Q: How does a binder grip a site where acidic side chains and lysines are mixed with nonpolar groups, across a helix and a neighbouring strand? The target is an HMA domain-containing protein, and the binder is a nanobody.

Target: METKELKFKTNINCSGCVSKVKPFLDKLEGLEAWEVDTENPDKVLSVKISQATDEEIIDTIEEVGFEAELIKE

Starting nanobody: QVQLVESGGGLVQAGGSLRLSCAASGLTSSIAIMAWFRRAPGKEREFVAAIEWGGDPTYYADSVKGRFTISRDHAKNTVSLQMNSLRPEDTAVYYCAATTWKYKGDYYTESQFDYWGQGTRVTVSA

Here is the predicted structure of the unmutated complex.
């Protein structure tokens, strides 16, 4: 099964904020890996997915209390 | 980016112990996982141990469980591998590796790691 990368603009702006999203992202089936660049002005969340969708990623981030918007190429 | 420098390798008799260290420098705030891999003569590089940076969960290859301990020095960006009850088959060049990606699960392959040290040799004599 191949994975693909997606990127999202977010407002996840600190290490404590990353710690809050971690349990939710870790439970998301079909999300294989993720990283957040909190030093980027857009606080970019990058993901490697196999089965998950951009909507599921956004819903998960919003459930924690943050915002996410897919960055299209 | 991230630079990794291993130290602590050497010659040790079977049954002995050795402690390896890996110092990370550069943009280390983004590191998510650090790991040790090893390459025995004539073989492919294989996973030994990993530590997650945030909550410090540890993972080990079956061949080293109970004998090796990976740990982190929270005051520095340094990871150590305590190797006890060494065997001749532990003879290898040991590499420190790092990635900024938070991979899920306890299975690690070398393609998941973006930054590598130059390696430190460990020789275990009979």
């Amino acid at each position: 099964m191949e994975t693909k990368e997606l990127k999202f603009k977010t407002n996840i702006n600190c290490s404590g904020c990353v710690s809050k999203v971690k349990p939710f992202l870790d439970k998301l089936e079909g999300l294989e890996a993720w990283e957040v660049d909190t030093e980027n002005p857009d606080k970019v969340l990058s993901v490697k997915i196999s089965q998950a969708t951009d909507e599921e990623i956004i819903d998960t981030i919003e459930e924690v209390g943050f915002e996410a918007e897919l960055i299209k190429e | 980016q991230v630079q990794l420098v291993e130290s602590g390798g050497g010659l040790v008799q079977a049954g002995g112990s050795l402690r390896l260290s890996c110092a990370a420098s550069g943009l280390t705030s983004s590191i998510a996982i650090m790991a040790w891999f090893r390459r025995a003569p004539g073989k492919e590089r294989e996973f030994v141990a990993a530590i997650e940076w945030g909550g410090d969960p540890t993972y080990y290859a079956d061949s080293v469980k109970g004998r090796f301990t990976i740990s982190r020095d929270h005051a520095k960006n340094t990871v150590s591998l305590q190797m006890n009850s060494l065997r001749p088959e532990d003879t290898a060049v040991y590499y420190c590796a790092a990635t900024t990606w938070k991979y899920k699960g306890d299975y690690y392959t070398e393609s998941q790691f973006d930054y590598w040290g130059q390696g430190t040799r460990v020789t275990v004599s009979a």

A: It has to cover nonpolar surface while giving partners to the polar groups it takes away from water. All structures and effects here are computed, and none is confirmed by experiment. Numbering is sequential along each chain, with no antibody scheme. Each mutant is built on and compared with the baseline, the best design so far.

Q: What does Trp101→Glu/Lys102→Ile do in the binder's CDR3 loop?

A: Trp101 lies against the target's Glu5 and its strand segments Ala33 to Glu35 and Ser46 to Lys48, while Lys102 pairs backbones with target Trp34. Computed binding goes down sharply. The mutant has no reliable placement, plausibly because glutamate puts a charge where a broad ring sat, though either swap could contribute.

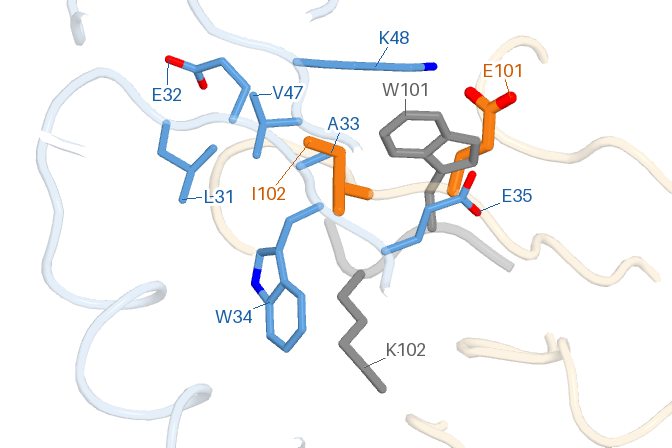
Trp101→Glu/Lys102→Ile overlaid on the baseline pose near target Trp34 and Lys48, with old side chains gray, new ones orange and target residues blue. Only one of the repeated predictions is pictured each time, with dashes for its possible hydrogen bonds; a bond that most other predictions lack is treated as absent in the text.

Q: And Glu52→Asp/Lys102→Tyr?

A: Glu52, in CDR2, forms a salt bridge with target Lys22, and Lys102 leans on target Trp34. The predicted effect is positive, making this the baseline. Asp52 keeps the bridge, and Tyr102 keeps the backbone bond while touching target Val18, Lys22 and Trp34. Its ring probably fills space between helix and strand, but the swaps are not tested separately.

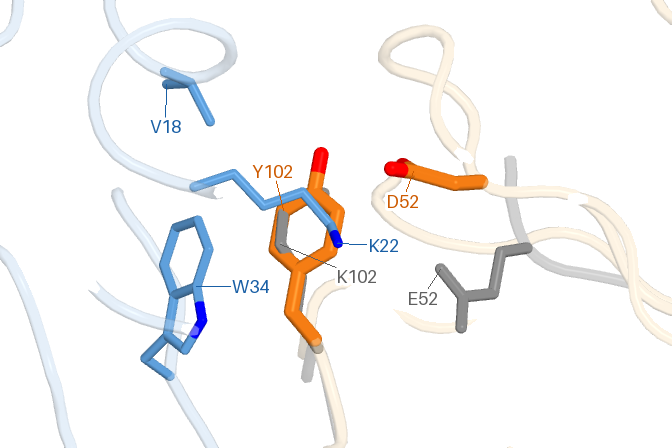
Glu52→Asp/Lys102→Tyr with target Val18, Lys22 and Trp34.

Q: What about Trp101→Lys/Lys104→Arg?

A: Trp101 now also hydrogen-bonds to target Glu35. Lys104, in CDR3, bonds to the backbone of target Asp26, Leu28 and Glu32. This mutant is predicted to bind far worse, and its position is uncertain. Losing the tryptophan's flat surface is the likelier cause, since arginine preserves the charge at 104.

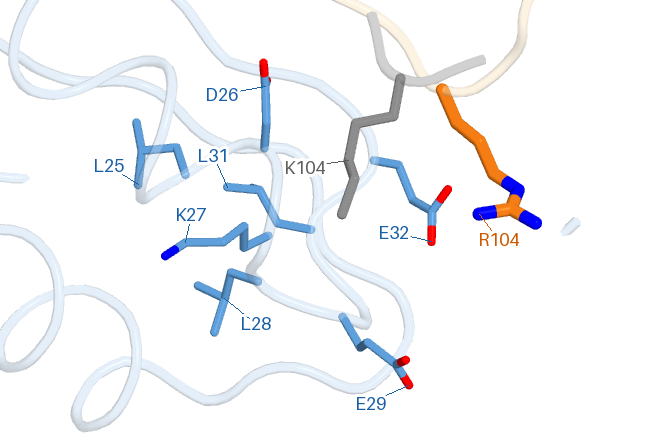
Lys104→Arg overlaid on the baseline pose near target Asp26, Leu28 and Glu32.

Q: How does Gly54→Lys/Lys104→Tyr fare?

A: Gly54, in CDR2, only grazes target Ser19, while Lys104 rests against target Asp26. Computed binding is about level, so the baseline stays. Lys54 finds no lasting partner. Tyr104 hydrogen-bonds to target Asp26 and Trp34, but the binder loses its Asp52 salt bridge and a bond from Ser29 to target Glu39. Gains and losses may cancel.

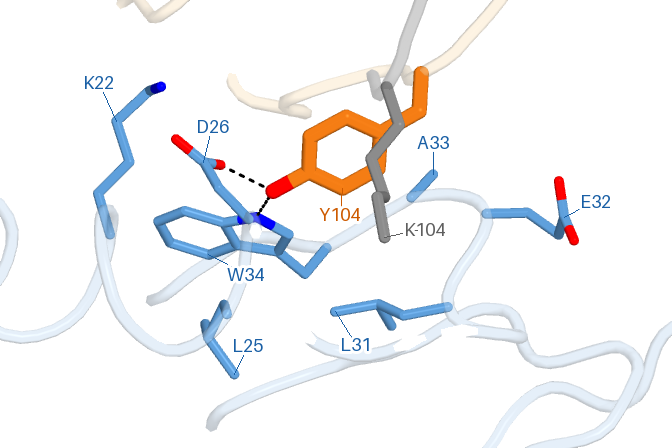
Lys104→Tyr with target Asp26, Leu31, Glu32 and Trp34.

Q: What comes of Asp56→Gln/Tyr102→Met?

A: Asp56, in CDR2, has no stable contact, while Tyr102 touches target Val18, Lys22 and Trp34. The mutant is less likely to bind, by the model. Gln56 also stays free, and Met102 misses target Val18, suggesting that a flexible chain covers this patch less well than a ring.

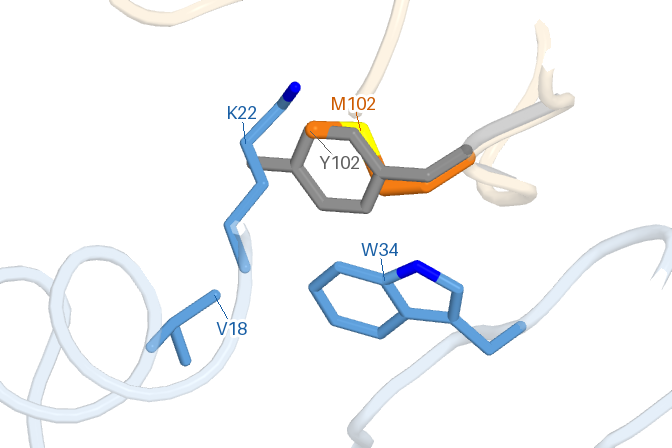
Tyr102→Met with target Val18, Lys22 and Trp34.

Q: And Ser30→Asn/Gly54→Phe?

A: Ser30, in CDR1, just brushes target Asp37, as Gly54 does target Ser19. Computed binding goes up, and both swaps carry forward. Asn30 hydrogen-bonds to target Asp37 and Thr38, while Phe54 settles on the target helix at Val18, Ser19 and Lys22. Either may help by reaching surface that a smaller residue left open.

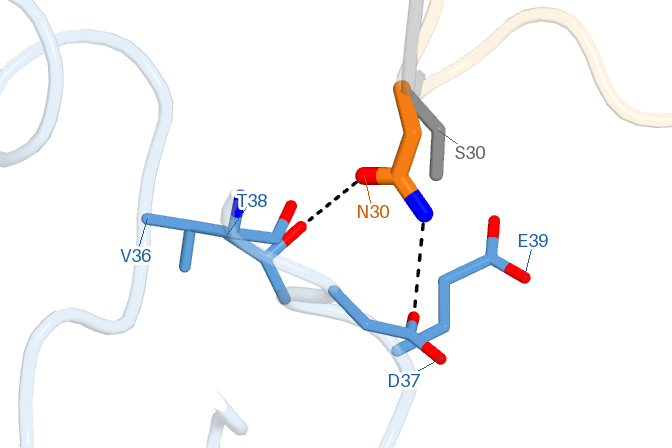
Ser30→Asn with target Val36, Asp37, Thr38 and Glu39.

Q: What does Thr28→Pro/Lys104→Arg do?

A: Thr28, in CDR1, has no regular partner, and Lys104 bonds to the target backbone at Asp26, Leu28 and Glu32. This mutant is predicted to bind better and becomes the baseline. Arg104 adds a bond to the backbone of target Leu31, perhaps because its guanidinium can serve several carbonyls at once. Pro28 makes no steady contact but could stiffen its loop. Binder Asn30 shifts to target Val36, and binder Phe54 now rests on target Ser15.

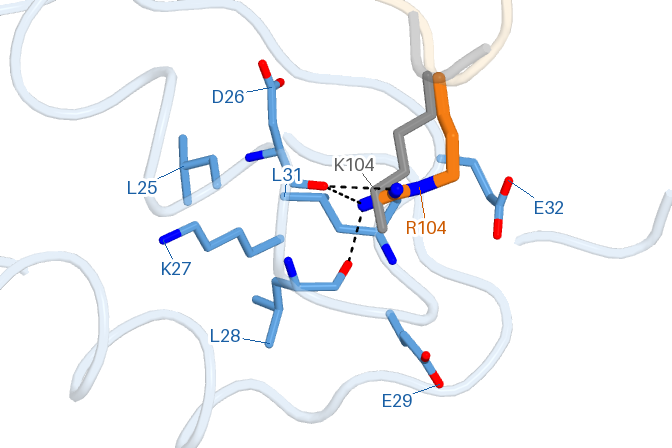
Lys104→Arg with target Asp26, Leu28, Leu31 and Glu32.

Q: What about Pro28→Asn/Tyr102→Asp?

A: Pro28 has no steady contact, whereas Tyr102 covers target Val18, Lys22 and Trp34. The predicted effect is negative. Asn28 skims target Glu39. Asp102 gains a salt bridge with target Lys22, but leaves Val18 and sits near the target's Asp26, so repulsion and lost packing may outweigh the bridge.

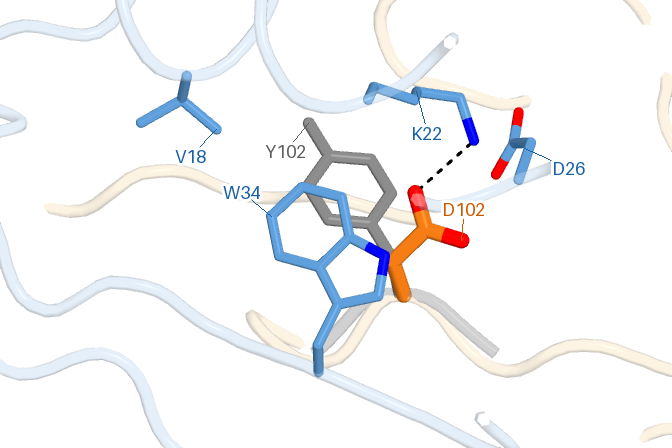
Tyr102→Asp with target Val18, Lys22, Asp26 and Trp34.

Q: And Trp101→Asn/Tyr102→Met?

A: Trp101 spans the target's strands, and Tyr102 reaches its helix. Computed binding goes down steeply, and no dependable pose emerges. Methionine at 102 was compatible with a pose earlier, which points to Asn101, probably too small and polar to replace the indole ring.

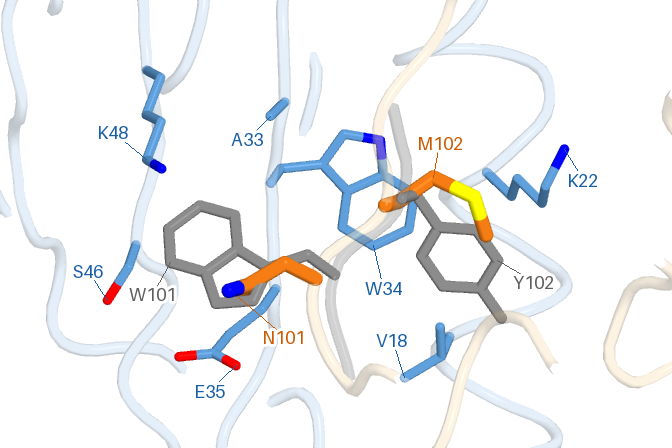
Trp101→Asn/Tyr102→Met overlaid on the baseline pose near target Lys22, Trp34 and Lys48.

Q: How does Phe54→Asp/Tyr103→Asn fare?

A: Phe54 touches target Ser15, and Tyr103, in CDR3, covers target Ala33. The mutant is much less likely to bind, by the model. Both new residues hardly reach the target, and binder Tyr102 slips off target Val18. One or both rings may shield more surface than their sparse contacts suggest.

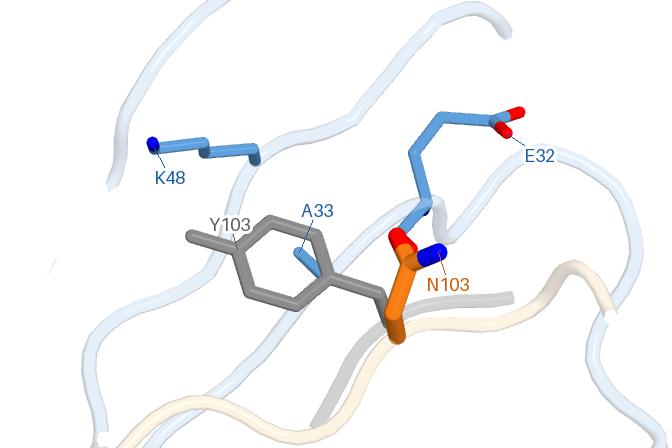
Tyr103→Asn with target Glu32, Ala33 and Lys48.

Q: What of Phe54→Gly/Arg104→Lys, which restores the starting residues there?

A: Phe54 lies on target Ser15, and Arg104 bonds to the target backbone at Asp26, Leu28, Leu31 and Glu32. Computed binding goes down. Gly54 merely grazes target Ser19, and Lys104 keeps those bonds except the one to Glu32. Either loss could explain the decline.

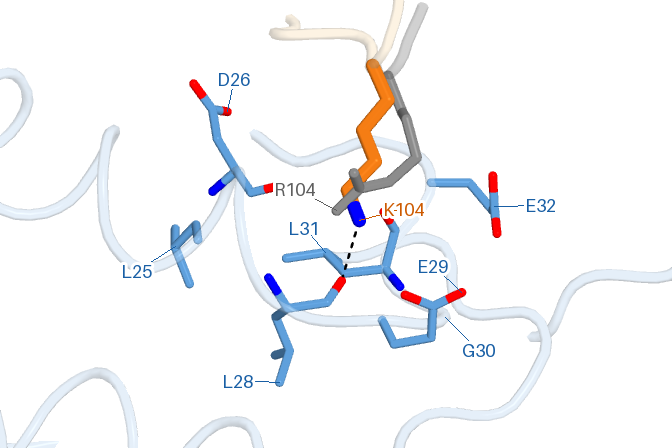
Arg104→Lys with target Asp26, Leu28, Leu31 and Glu32.

Q: And Phe54→Asn/Tyr103→Ala?

A: These rings meet target Ser15 and Ala33, respectively. The predicted effect is strongly negative. Asn54 and Ala103 make only glancing contact. No charge is introduced this time, so lost aromatic bulk is a plausible cause for both mutants at this pair of positions.

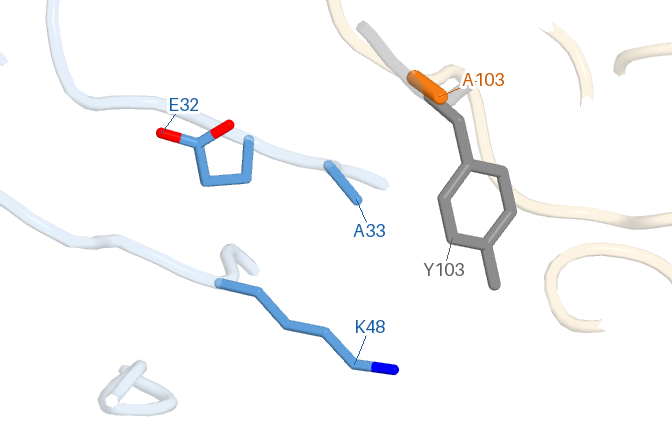
Tyr103→Ala with target Glu32, Ala33 and Lys48.

Q: What does Asn30→Ile/Tyr103→His do?

A: Asn30 hydrogen-bonds to the backbone of target Val36, and Tyr103 sits on target Ala33. This mutant is predicted to bind worse. Ile30 touches target Thr38 but has no side-chain group to make that bond, and binder Ser29 loses its bond to target Glu39. His103 still covers Ala33, so the lost polar contacts may be responsible.

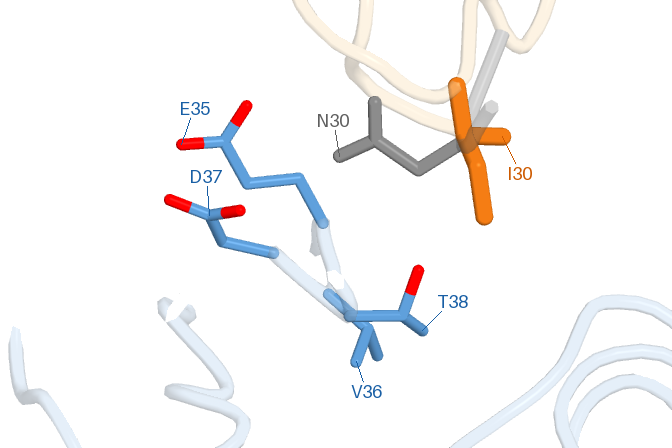
Asn30→Ile with target Val36, Asp37 and Thr38.

Q: What about Trp101→Arg/Tyr102→Arg?

A: Both old rings touch target Trp34, and Trp101 also bonds to target Glu35. Binding becomes far less likely, by the model, which cannot place the mutant with confidence. Positive charge apparently cannot substitute for aromatic packing, even with acidic residues nearby.

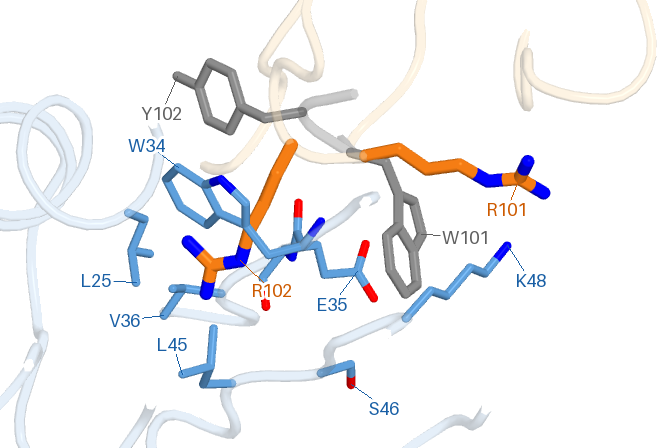
Trp101→Arg/Tyr102→Arg overlaid on the baseline pose near target Trp34, Glu35 and Lys48.

Q: And Tyr103→Asn/Arg104→Gly?

A: Tyr103 covers target Ala33, while Arg104 holds the target backbone around Leu28 and Leu31. Computed binding goes down a long way. Asn103 scarcely meets target Glu32 and Ala33, and Gly104 loses the hydrogen bonds, which probably leaves this stretch of CDR3 unanchored.

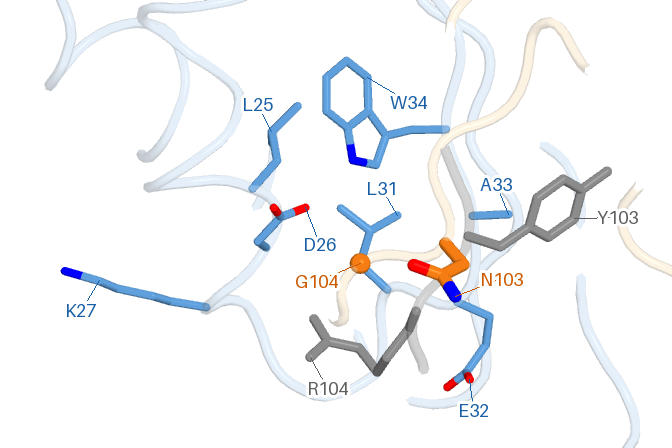
Tyr103→Asn/Arg104→Gly with target Asp26, Leu31, Glu32 and Ala33.

Q: How does Phe54→Arg/Thr100→Gly fare?

A: Phe54 rests on target Ser15, and Thr100, in CDR3, hydrogen-bonds to target Glu35. The mutant is predicted to bind much worse. Arg54 only brushes target Ser19, and Gly100 loses the bond, although binder Asn30 picks up Glu35. Lost packing and a floppier CDR3 could both contribute.

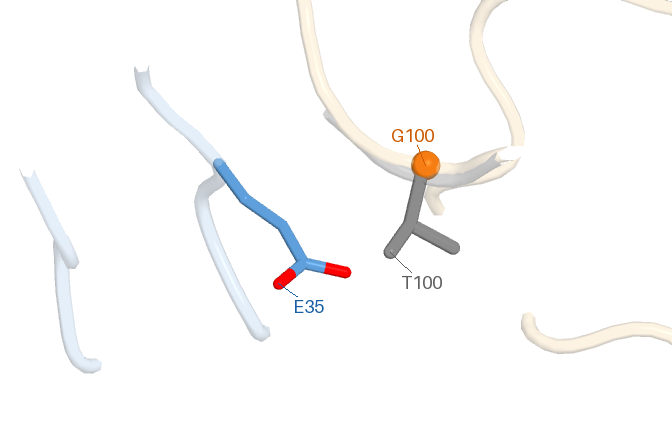
Thr100→Gly with target Glu35.

Q: Which design comes out best overall?

A: The baseline carrying Thr28→Pro/Ser30→Asn/Glu52→Asp/Gly54→Phe/Lys102→Tyr/Lys104→Arg. It is predicted to bind far better than the start, with a confidently modelled interface.

Final nanobody: QVQLVESGGGLVQAGGSLRLSCAASGLPSNIAIMAWFRRAPGKEREFVAAIDWFGDPTYYADSVKGRFTISRDHAKNTVSLQMNSLRPEDTAVYYCAATTWYYRGDYYTESQFDYWGQGTRVTVSA

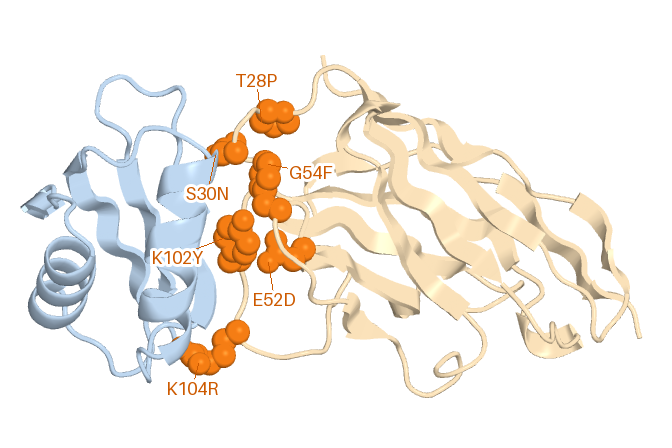
The whole final complex, with the target pale blue, the binder pale orange and side chains that differ from the start as orange spheres.

Q: So what does this target want from a binder?

A: The predictions favor an aromatic run in CDR3: Trp101 across the target's strands, Tyr102 between its helix and Trp34, and Tyr103 over its Ala33. Backbone bonds from binder positions 102 and 104 align that run with the strand, and arginine at 104 suits the carbonyls of the adjoining target loop.

Around this core, they favor a ring at binder position 54 against the helix, an acid at 52 facing target Lys22, and small hydrogen-bonding side chains at 29, 30 and 100 for the target stretch from Glu35 to Glu39. Because the swaps come in pairs, each preference is an inference.

The predictions argue against trading the rings for small or charged residues, above all at 101, and against glycine at 100 or 104. They also disfavor an acid at 102, where a salt bridge to target Lys22 comes with a like charge beside the target's Asp26.